Student: Here are the two chains, each numbered from its own first residue.
Target, a carrier domain-containing protein from Paenibacillus (possibly one domain of it): MMDSKIFEIIKDVVNSYLLELDQVVVIESEVIYGNNKIEYALSSDEYMASISILQNLTYDFFVLDIESETAIVSKTEQFKEIDELFCDLKVDIASFANFKK
Starting binder, a 94-residue minibinder: SAAEEAVRKYRRILDTFKELTEDVESEEWEEAVEAAEEALEEAEEAGDEGKKELMEELVEIIQTLAREMHDELPPEASVYVAGLAYVAKKAAEA

The predicted pose of the binder on its target:
């Protein structure tokens, strides 16, 4: 995949999945860097997450605990298929939504 | 106060962010970090409204340049930038 259509698909998946969650997760920012990557900042309670997804399906997921001021999740994966990425993305967002102080 | 606590969290997150980005070879980046540090030092001494204003200025400086230089920063830096913005937002809402 080599165009911005992948990023529109990702937008749809993220937005739809957030609506399914019992916990409130807020998209603080959503930035598309040309044809390079899409980046999210998500918040839930006292946690921030960043998600980066590149055209080549490199997936970065980090969680910062605002109270301890440290990153508590640090994950980078390379996927061959976008559906595999979406599986991980949903698991990671669900886990993030359930972090507790 | 909520503003005082926010500035303390901001300080710690900014310090970690500076460590993560210390190898970035850009005068523009170094100047932005220095400006952010100066504003934070002023915020530590300001009253609550001043703290809120200075944290917003800090976030704008860091977010703007981090987005311009997104491919030169380590990926973990983005969550700290997001954290700085979030702390400032929560303090303003309190």
């Amino acid at each position: 995949m080599m165009d911005s259509k992948i990023f529109e698909i990702i937008k749809d998946v993220v937005n739809s999945y957030l609506l399914e969650l019992d916990q409130v997760v807020v998209i603080e920012s959503e930035v598309i860097y040309g044809n390079n990557k899409i980046e999210y900042a998500l918040s839930s309670d006292e946690y921030m997450a960043s998600i980066s997804i590149l055209q080549n399906l490199t997936y970065d997921f980090f969680v910062l605990d605002i109270e301890s001021e440290t990153a508590i999740v640090s994950k980078t994966e390379q996927f061959k298929e976008i559906d595999e990425l979406f599986c991980d993305l949903k698991v990671d967002i669900a886990s993030f939504a359930n972090f507790k102080k | 106060s909520a503003a005082e606590e926010a500035v303390r969290k901001y300080r710690r997150i900014l310090d970690t962010f500076k460590e993560l980005t210390e190898d970035v070879e850009s005068e523009e980046w170094e100047e932005a970090v220095e400006a952010a540090e100066e504003a934070l030092e002023e915020a530590e001494e300001a009253g609550d409204e001043g703290k809120k204003e200075l944290m917003e200025e800090l976030v704008e400086i860091i977010q703007t340049l981090a987005r311009e230089m997104h491919d030169e920063l380590p990926p973990e830096a983005s969550v700290y930038v997001a954290g700085l913005a979030y702390v400032a937002k929560k303090a303003a809402e309190a």
Which part of the target does the binder sit on?

Tutor: Mostly a patch of strands. The target's M48, A49, S50, F62, V63 and L64 form its largely nonpolar middle, with Y33 and K37 towards one side. Acidic residues are scattered around it: E28, E39, D45, E46, D60, E67 and E69. The binder covers the patch mainly with helix 4, where V79 rests on the nonpolar middle and Y86 reaches E28, S43, M48 and I66. Helix 1 adds R12 and I13 beside E69, and the loop before helix 4 places H70 against Y33 and K37. Keep in mind that every structure and every binding effect discussed here is a computed prediction, however plausible, and not a laboratory result.

Student: The first round combines three replacements: H70R in the loop, and V79L and Y86F in helix 4. How does it do?

Tutor: It is predicted to bind much more weakly, so the starting design stays the current lead. R70 still touches the target's Y33 and K37, and L79 reaches the same residues as V79 did. F86 keeps S43, M48 and I66 but loses E28, along with the hydrogen bond from the tyrosine side chain to the backbone of D45. Phenylalanine has no hydroxyl, so that lost bond may be part of the cost, but the three replacements can't be separated.

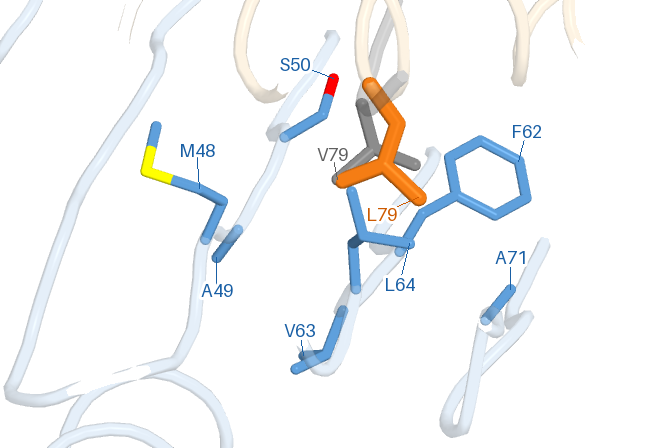
V79L in close-up, with the old side chain in gray, the new one in orange and target residues including M48, F62 and L64 in blue. These views use one predicted model apiece and draw its polar contacts as dashes; the text counts only contacts that most of the models share.

Student: Next come I13F in helix 1, H70L in the loop and V79L again in helix 4. What happens with that set?

Tutor: Predicted affinity decreases by a large margin, and the current lead is unchanged. In the lead, I13 lies on the target's E69, H70 on Y33 and K37, and V79 on the nonpolar middle. With the replacements, the model can't place the binder with any confidence, so there are no new contacts to interpret. V79L has now been in two poor combinations, but never alone.

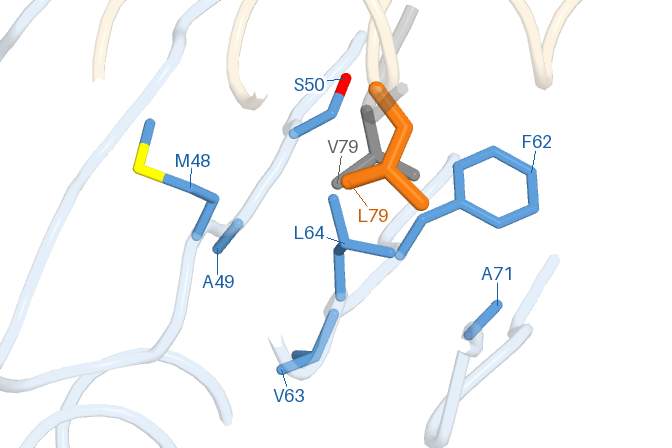
V79L in close-up, with the target's M48, A49, S50, F62, V63, L64 and A71.

Student: Now two replacements in helix 1: I13L and D15E. One swaps similar nonpolar side chains, the other keeps the charge. Does the prediction move?

Tutor: Hardly; this version comes out level with the current lead, which therefore stays. L13 keeps the contact with the target's E69 and adds L64, a sensible partner for a nonpolar side chain. Position 15 has no steady contact with the target before or after. Nearby, K9 gains a salt bridge with E69 and a hydrogen bond to the backbone of I66, while S78 loses its hydrogen bond to S50.

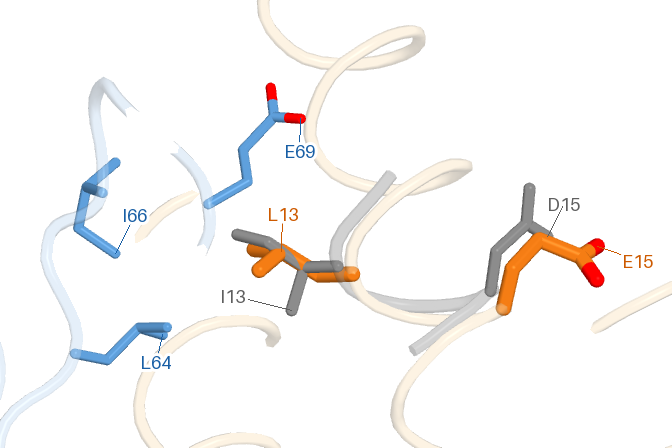
I13L and D15E in close-up, with the target's L64, I66 and E69.

Student: The following round takes R12D in helix 1 with Y86V and K89R in helix 4. What is the effect?

Tutor: This one is predicted to bind more weakly, and the lead stays as it was. R12 forms a salt bridge with the target's E69; D12 sets a negative charge beside that negative residue. V86 keeps E28 and M48 but gives up S43, I66 and the hydrogen bond to D45's backbone. R89 still pairs with E28, just as K89 did. Charge repulsion at 12 and the smaller, nonpolar side chain at 86 are both plausible causes, and this round can't tell them apart.

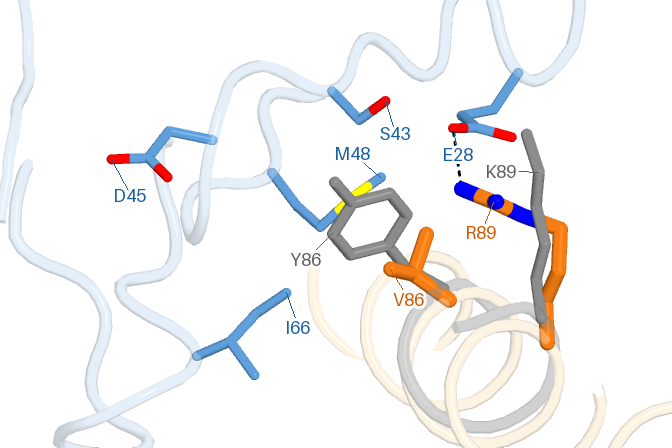
Y86V and K89R in close-up, with the target's E28, S43, D45, M48 and I66.

Student: Then I13L returns, this time with V33I in helix 2. Is there any difference?

Tutor: No real one: predicted affinity stays about where it was, and the lead is kept. L13 again touches both L64 and E69 of the target, where I13 touched only E69. Position 33 makes no steady contact in either form. K9 again gains its salt bridge with E69, and S78 trades its hydrogen bond to S50 for one to E39.

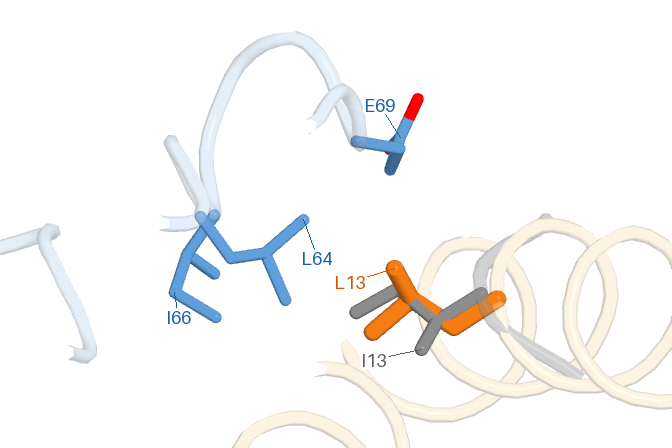
I13L in close-up, with the target's L64, I66 and E69.

Student: What about K9R in helix 1 together with V79A in helix 4?

Tutor: The design is predicted to bind far more weakly, so nothing is carried forward. K9 makes only slight contact with the target in this lead, whereas R9 forms salt bridges with E46 and E69 and a hydrogen bond to I66's backbone. A79, however, touches only S50, leaving M48, A49, F62, V63 and L64 without the side chain that covered them. The likeliest reading is that alanine is too small for this nonpolar patch, and that the new charged contacts don't make up for it.

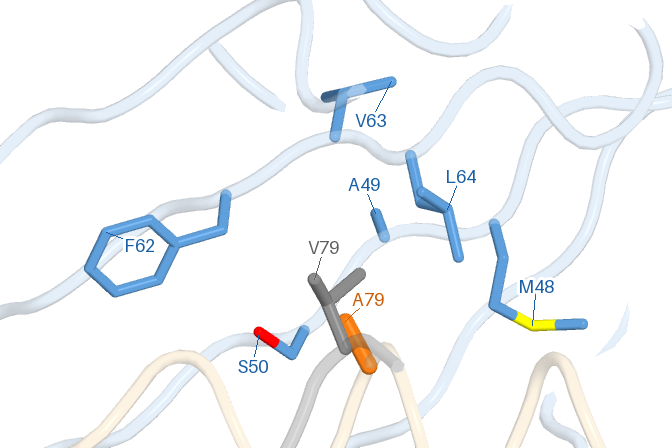
V79A in close-up, with the target's M48, A49, S50, F62, V63 and L64.

Student: The next set lies entirely in helix 4: E76R, S78D and Y86H. How does it fare?

Tutor: Badly: predicted affinity decreases sharply, and the lead remains. R76 looks attractive by itself, since it keeps F62 and adds a salt bridge with the target's D60 and a hydrogen bond to S74. D78 keeps the hydrogen bond to S50 but brings a negative charge close to E39. H86 holds on to M48 and I66 only, losing E28, S43 and the bond to D45's backbone. The whole binder also shifts on the target, so no single replacement can be blamed.

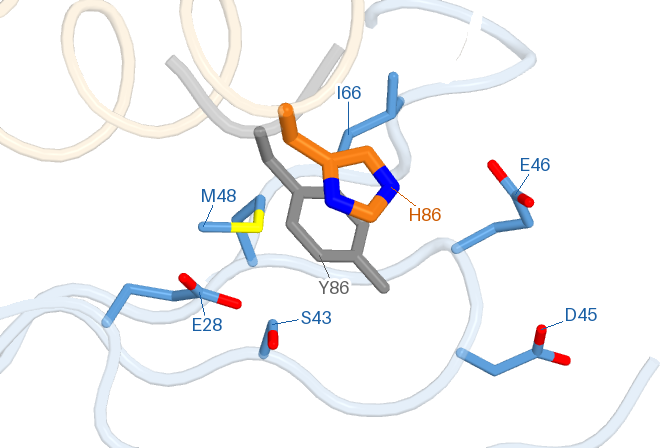
Y86H in close-up, with the target's E28, S43, D45, E46, M48 and I66.

Student: I13L comes back once more, now with W29R in helix 2 and A92V near the end of helix 4. What does the prediction say?

Tutor: This version is predicted to bind more tightly, and it becomes the current lead. L13 touches L64 and E69, as before. K9 gains a salt bridge with E69 and hydrogen bonds to the backbones of I66 and E67, while S78 loses its bond to S50. Neither position 29 nor position 92 has steady contact with the target. I13L made little difference in its two earlier pairings, so the contacts don't show which replacement, or which combination, brings the gain.

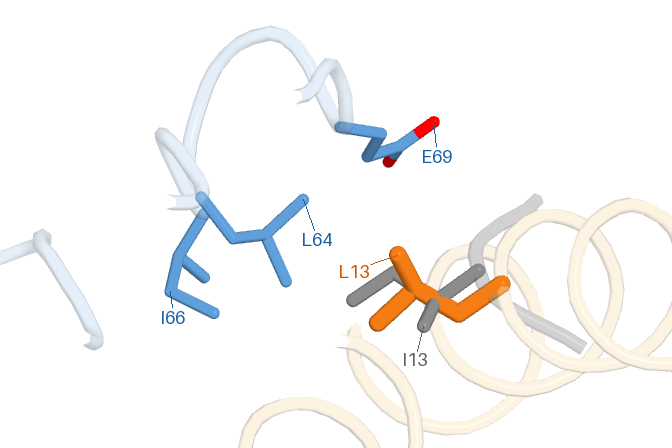
I13L in close-up, with the target's L64, I66 and E69.

Student: On top of that, A39S in helix 2 and V81T in helix 4 are tried. Both put a small polar group in place of a nonpolar one. What follows?

Tutor: Predicted affinity increases again, and both replacements join the lead. Neither residue touches the target steadily, before or after. Elsewhere, S78 moves its hydrogen bond from E39 back to S50, and K89 loses its salt bridge with E28. Those changes don't account for an improvement, so the reason stays open.

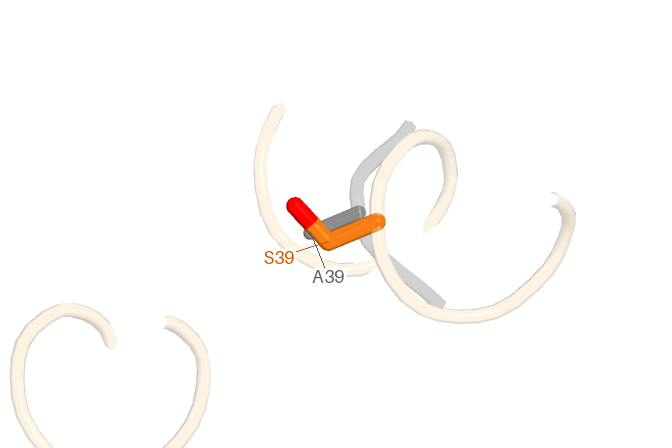
A39S in close-up, with no target residue near enough to be drawn.

Student: Next are K52R and L54A in helix 3, plus S78T in helix 4. Where does that land?

Tutor: Level with the current lead, which is kept. Binder positions 52 and 54 are away from the target. S78 has a hydrogen bond to the target's S50; T78 instead rests against E39 and S50, without that bond. Threonine is only slightly larger than serine and also carries a hydroxyl, so a small effect is unsurprising.

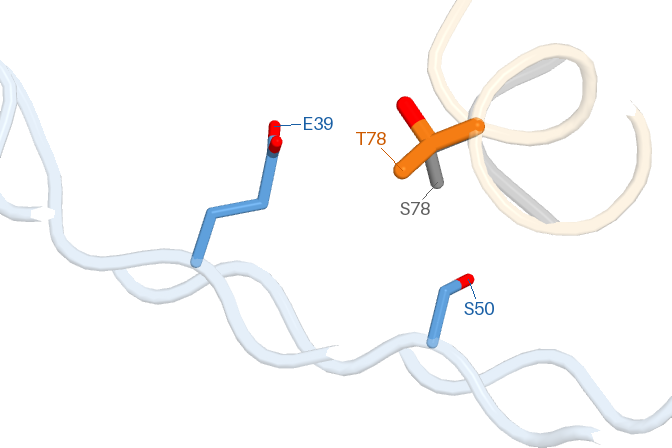
S78T in close-up, with the target's E39 and S50.

Student: L54A then reappears with two helix 1 replacements, Y10M and D15E. Does this set change anything?

Tutor: Yes, it is predicted to bind more tightly, and all three replacements enter the lead. None of these positions has steady contact with the target in either form. The salt bridge between K89 and E28 returns, and S78 switches its hydrogen bond from S50 to E39. L54A and D15E each sat in an earlier round that made little difference, but the partners differed, so the gain can't be credited to Y10M alone.

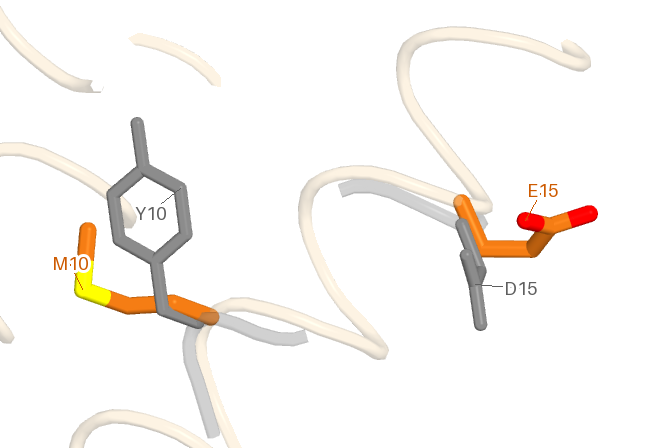
Y10M and D15E in close-up, with no target residue near enough to be drawn.

Student: Now a quieter pair: M55L in helix 3 and K90R in helix 4. What is the result?

Tutor: Essentially no change in predicted binding, and the lead stands. K90 forms a salt bridge with the target's E46, and R90 forms the same one, as expected when one positive charge replaces another. Position 55 doesn't contact the target steadily in either version.

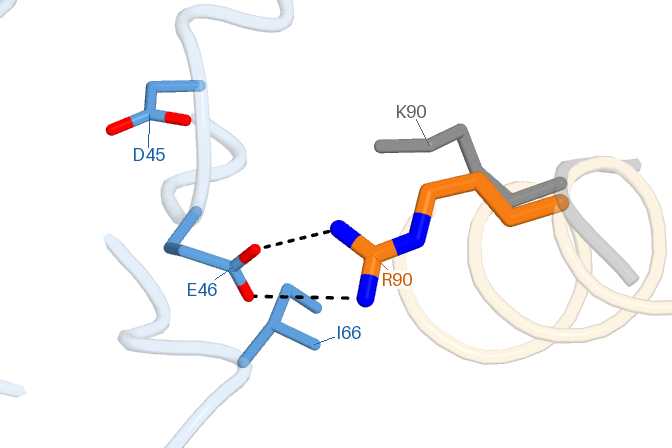
K90R in close-up, with the target's D45, E46 and I66.

Student: The next round joins H70R in the loop to V79Y and Y86V in helix 4. Can the surface take a tyrosine at 79?

Tutor: Not in this company: predicted affinity drops steeply, and the lead is untouched. In the lead, H70 touches the target's Y33, N36 and K37, and its own backbone hydrogen-bonds to K37. V79 covers the nonpolar middle, and Y86 bonds to D45's backbone. With the replacements, the binder has no reliable placement, so new contacts can't be described. Tyrosine's bulk at 79 is a possible cause, but so are the other two replacements.

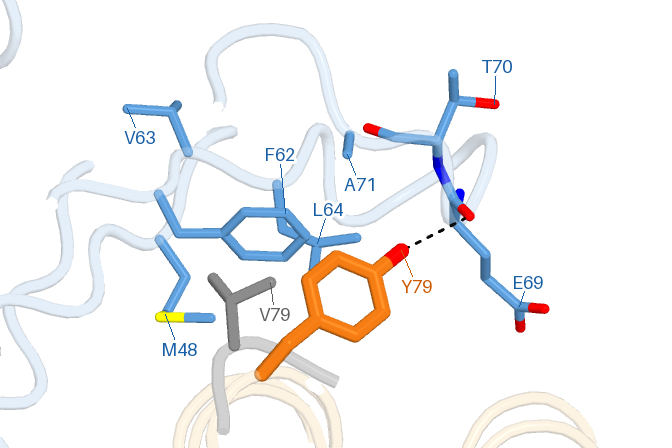
V79Y in close-up, with target residues including M48, F62, V63, L64 and A71.

Student: What of P75L, E76R and K89R, all in helix 4?

Tutor: They are predicted to bind much more weakly together, and the lead holds. P75 sits on the target's D60 and F62; L75 keeps D60 but turns to K37, S52 and L54, leaving F62. R76 still covers F62 and gains a hydrogen bond to S74, and R89 keeps the salt bridge with E28. At the far side, K9 loses its bonds to I66, E67 and E69. That loss may contribute, though the contacts don't show which replacement causes it.

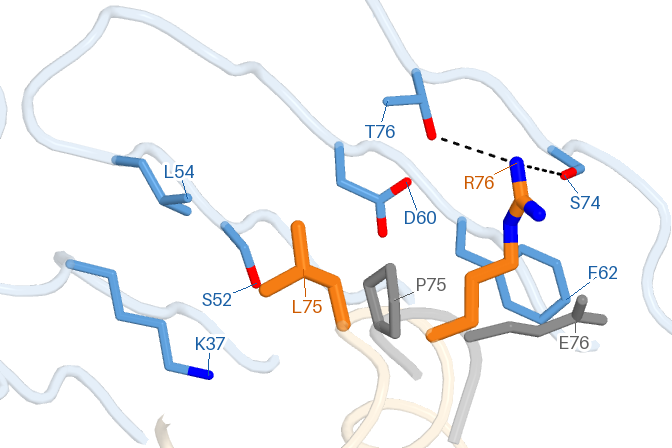
P75L and E76R in close-up, with target residues including K37, L54, D60, F62 and S74.

Student: Three more in helix 4: V79M, G83M and V87I. Would extra nonpolar bulk help here?

Tutor: The prediction says no, and by a wide margin: affinity falls and the lead is kept. M79 reaches S50, F62 and L64 but loses M48, A49 and V63. M83 gains real contact with M48, L64 and I66, where G83 only grazed the target, while I87 loses most of V87's hold on I66. R12 and L13 also lose some of their contacts. The added bulk may disturb the fit of helix 4, though the round doesn't isolate which residue does so.

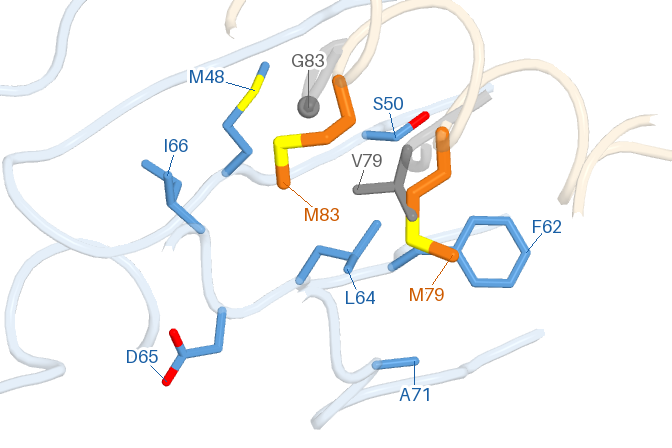
V79M and G83M in close-up, with target residues including M48, S50, F62, L64 and I66.

Student: The next set is K9R and L13F in helix 1 with A82Y in helix 4. How does it compare?

Tutor: It matches the lead in predicted affinity, so the lead stays. R9 keeps its salt bridge with E69 and its bond to I66's backbone but loses both of its bonds to E67. F13 adds I66 to L64 and E69. Y82 covers E39, A41, M48 and S50, where A82 made only light contact. Against that, V79 loses V63 and K90 loses E46, so gains and losses may roughly cancel.

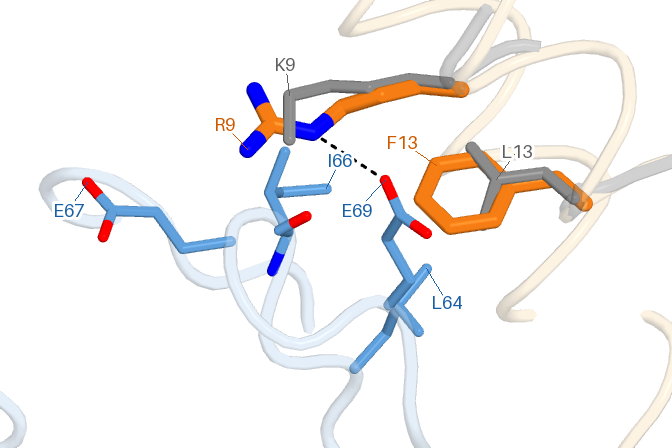
K9R and L13F in close-up, with the target's L64, I66, E67 and E69.

Student: And K9R with H70Y in the loop?

Tutor: Again there is little to separate it from the lead, which is retained. R9 still bonds to the backbones of I66 and E67 and pairs with E69, though not with E67. Y70 keeps Y33, K37 and the hydrogen bond from its own backbone to K37, losing only N36. One aromatic side chain replaces another, which may be why the loop contact survives. K90 loses its salt bridge with E46.

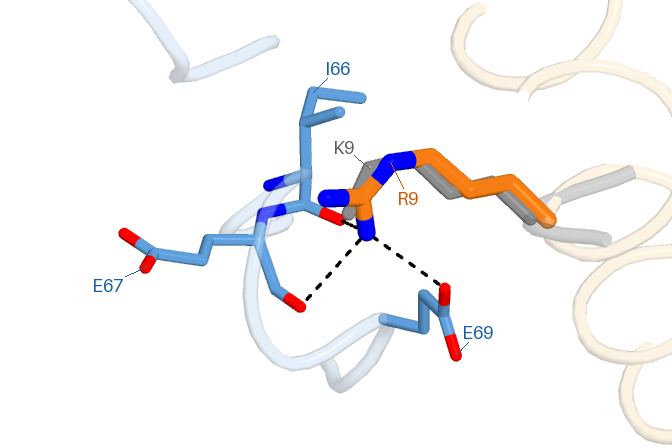
K9R in close-up, with the target's I66, E67 and E69.

Student: Then L13F in helix 1 with K89E in helix 4, which reverses a charge. What does that do?

Tutor: Surprisingly little: predicted binding is about equal, and the lead is not replaced. F13 touches L64, I66 and E69. E89 gives up the salt bridge with the target's E28 and leaves two negative charges close together. Y86 loses E28 but gains a hydrogen bond to E46, and Y80 loses its bond to A71's backbone. The contacts don't settle why the charge reversal costs so little, though F13 may offset some of it.

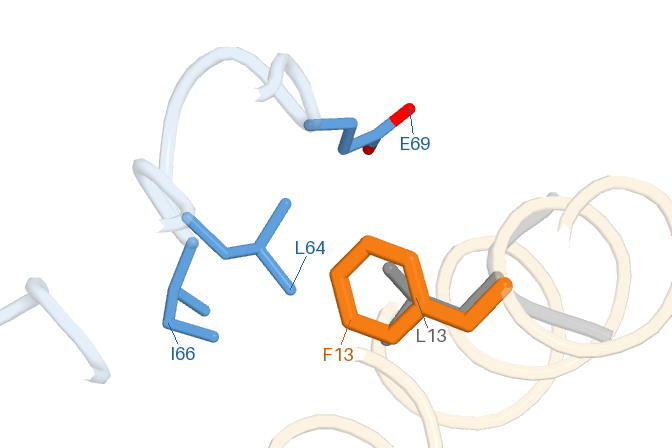
L13F in close-up, with the target's L64, I66 and E69.

Student: Which design is the overall best, then?

Tutor: The lead left by the round with Y10M, D15E and L54A. Relative to the start it carries Y10M, I13L, D15E, W29R, A39S, L54A, V81T and A92V, and it is predicted to bind far more tightly.
Final binder: SAAEEAVRKMRRLLETFKELTEDVESEEREEAVEAAEESLEEAEEAGDEGKKEAMEELVEIIQTLAREMHDELPPEASVYTAGLAYVAKKAVEA

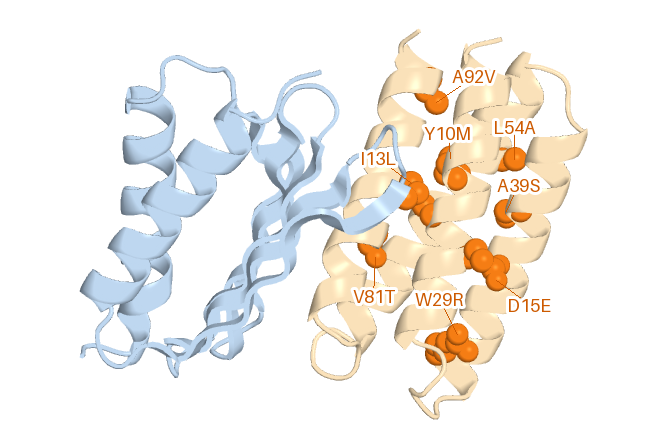
The whole final complex, with the target in pale blue, the binder in pale orange and the side chains that differ from the start as orange spheres.

Student: What does this target want from a binder?

Tutor: The predictions favor a compact nonpolar residue at 79, over M48, A49, S50, F62, V63 and L64. Valine is the one to keep: leucine, alanine, tyrosine and methionine all appear in much weaker combinations, though never alone. At 86 they favor tyrosine, whose side chain combines nonpolar contact with a hydrogen bond to D45's backbone. Phenylalanine, valine and histidine all come with losses, again in company.

In helix 1, they favor a positive charge at 9 and 12, near E67 and E69, and advise against a negative one at 12. Position 13 suits a nonpolar side chain: leucine is in the best design, and phenylalanine holds level there. In the loop, an aromatic ring at 70 looks safe, as histidine or tyrosine, while arginine and leucine occur only in poor sets.

Further along helix 4, P75 and E76 are best left alone for now, since their replacements appear only in much weaker combinations. Position 78 accepts serine or threonine, and 90 accepts lysine or arginine opposite E46. A positive charge at 89 suits E28 but doesn't seem essential.

The last lesson is one of caution. Most replacements in the best design lie away from the target, so its predicted gain can't be read from the contacts alone. More contacts, or one more salt bridge, did not reliably mean tighter predicted binding.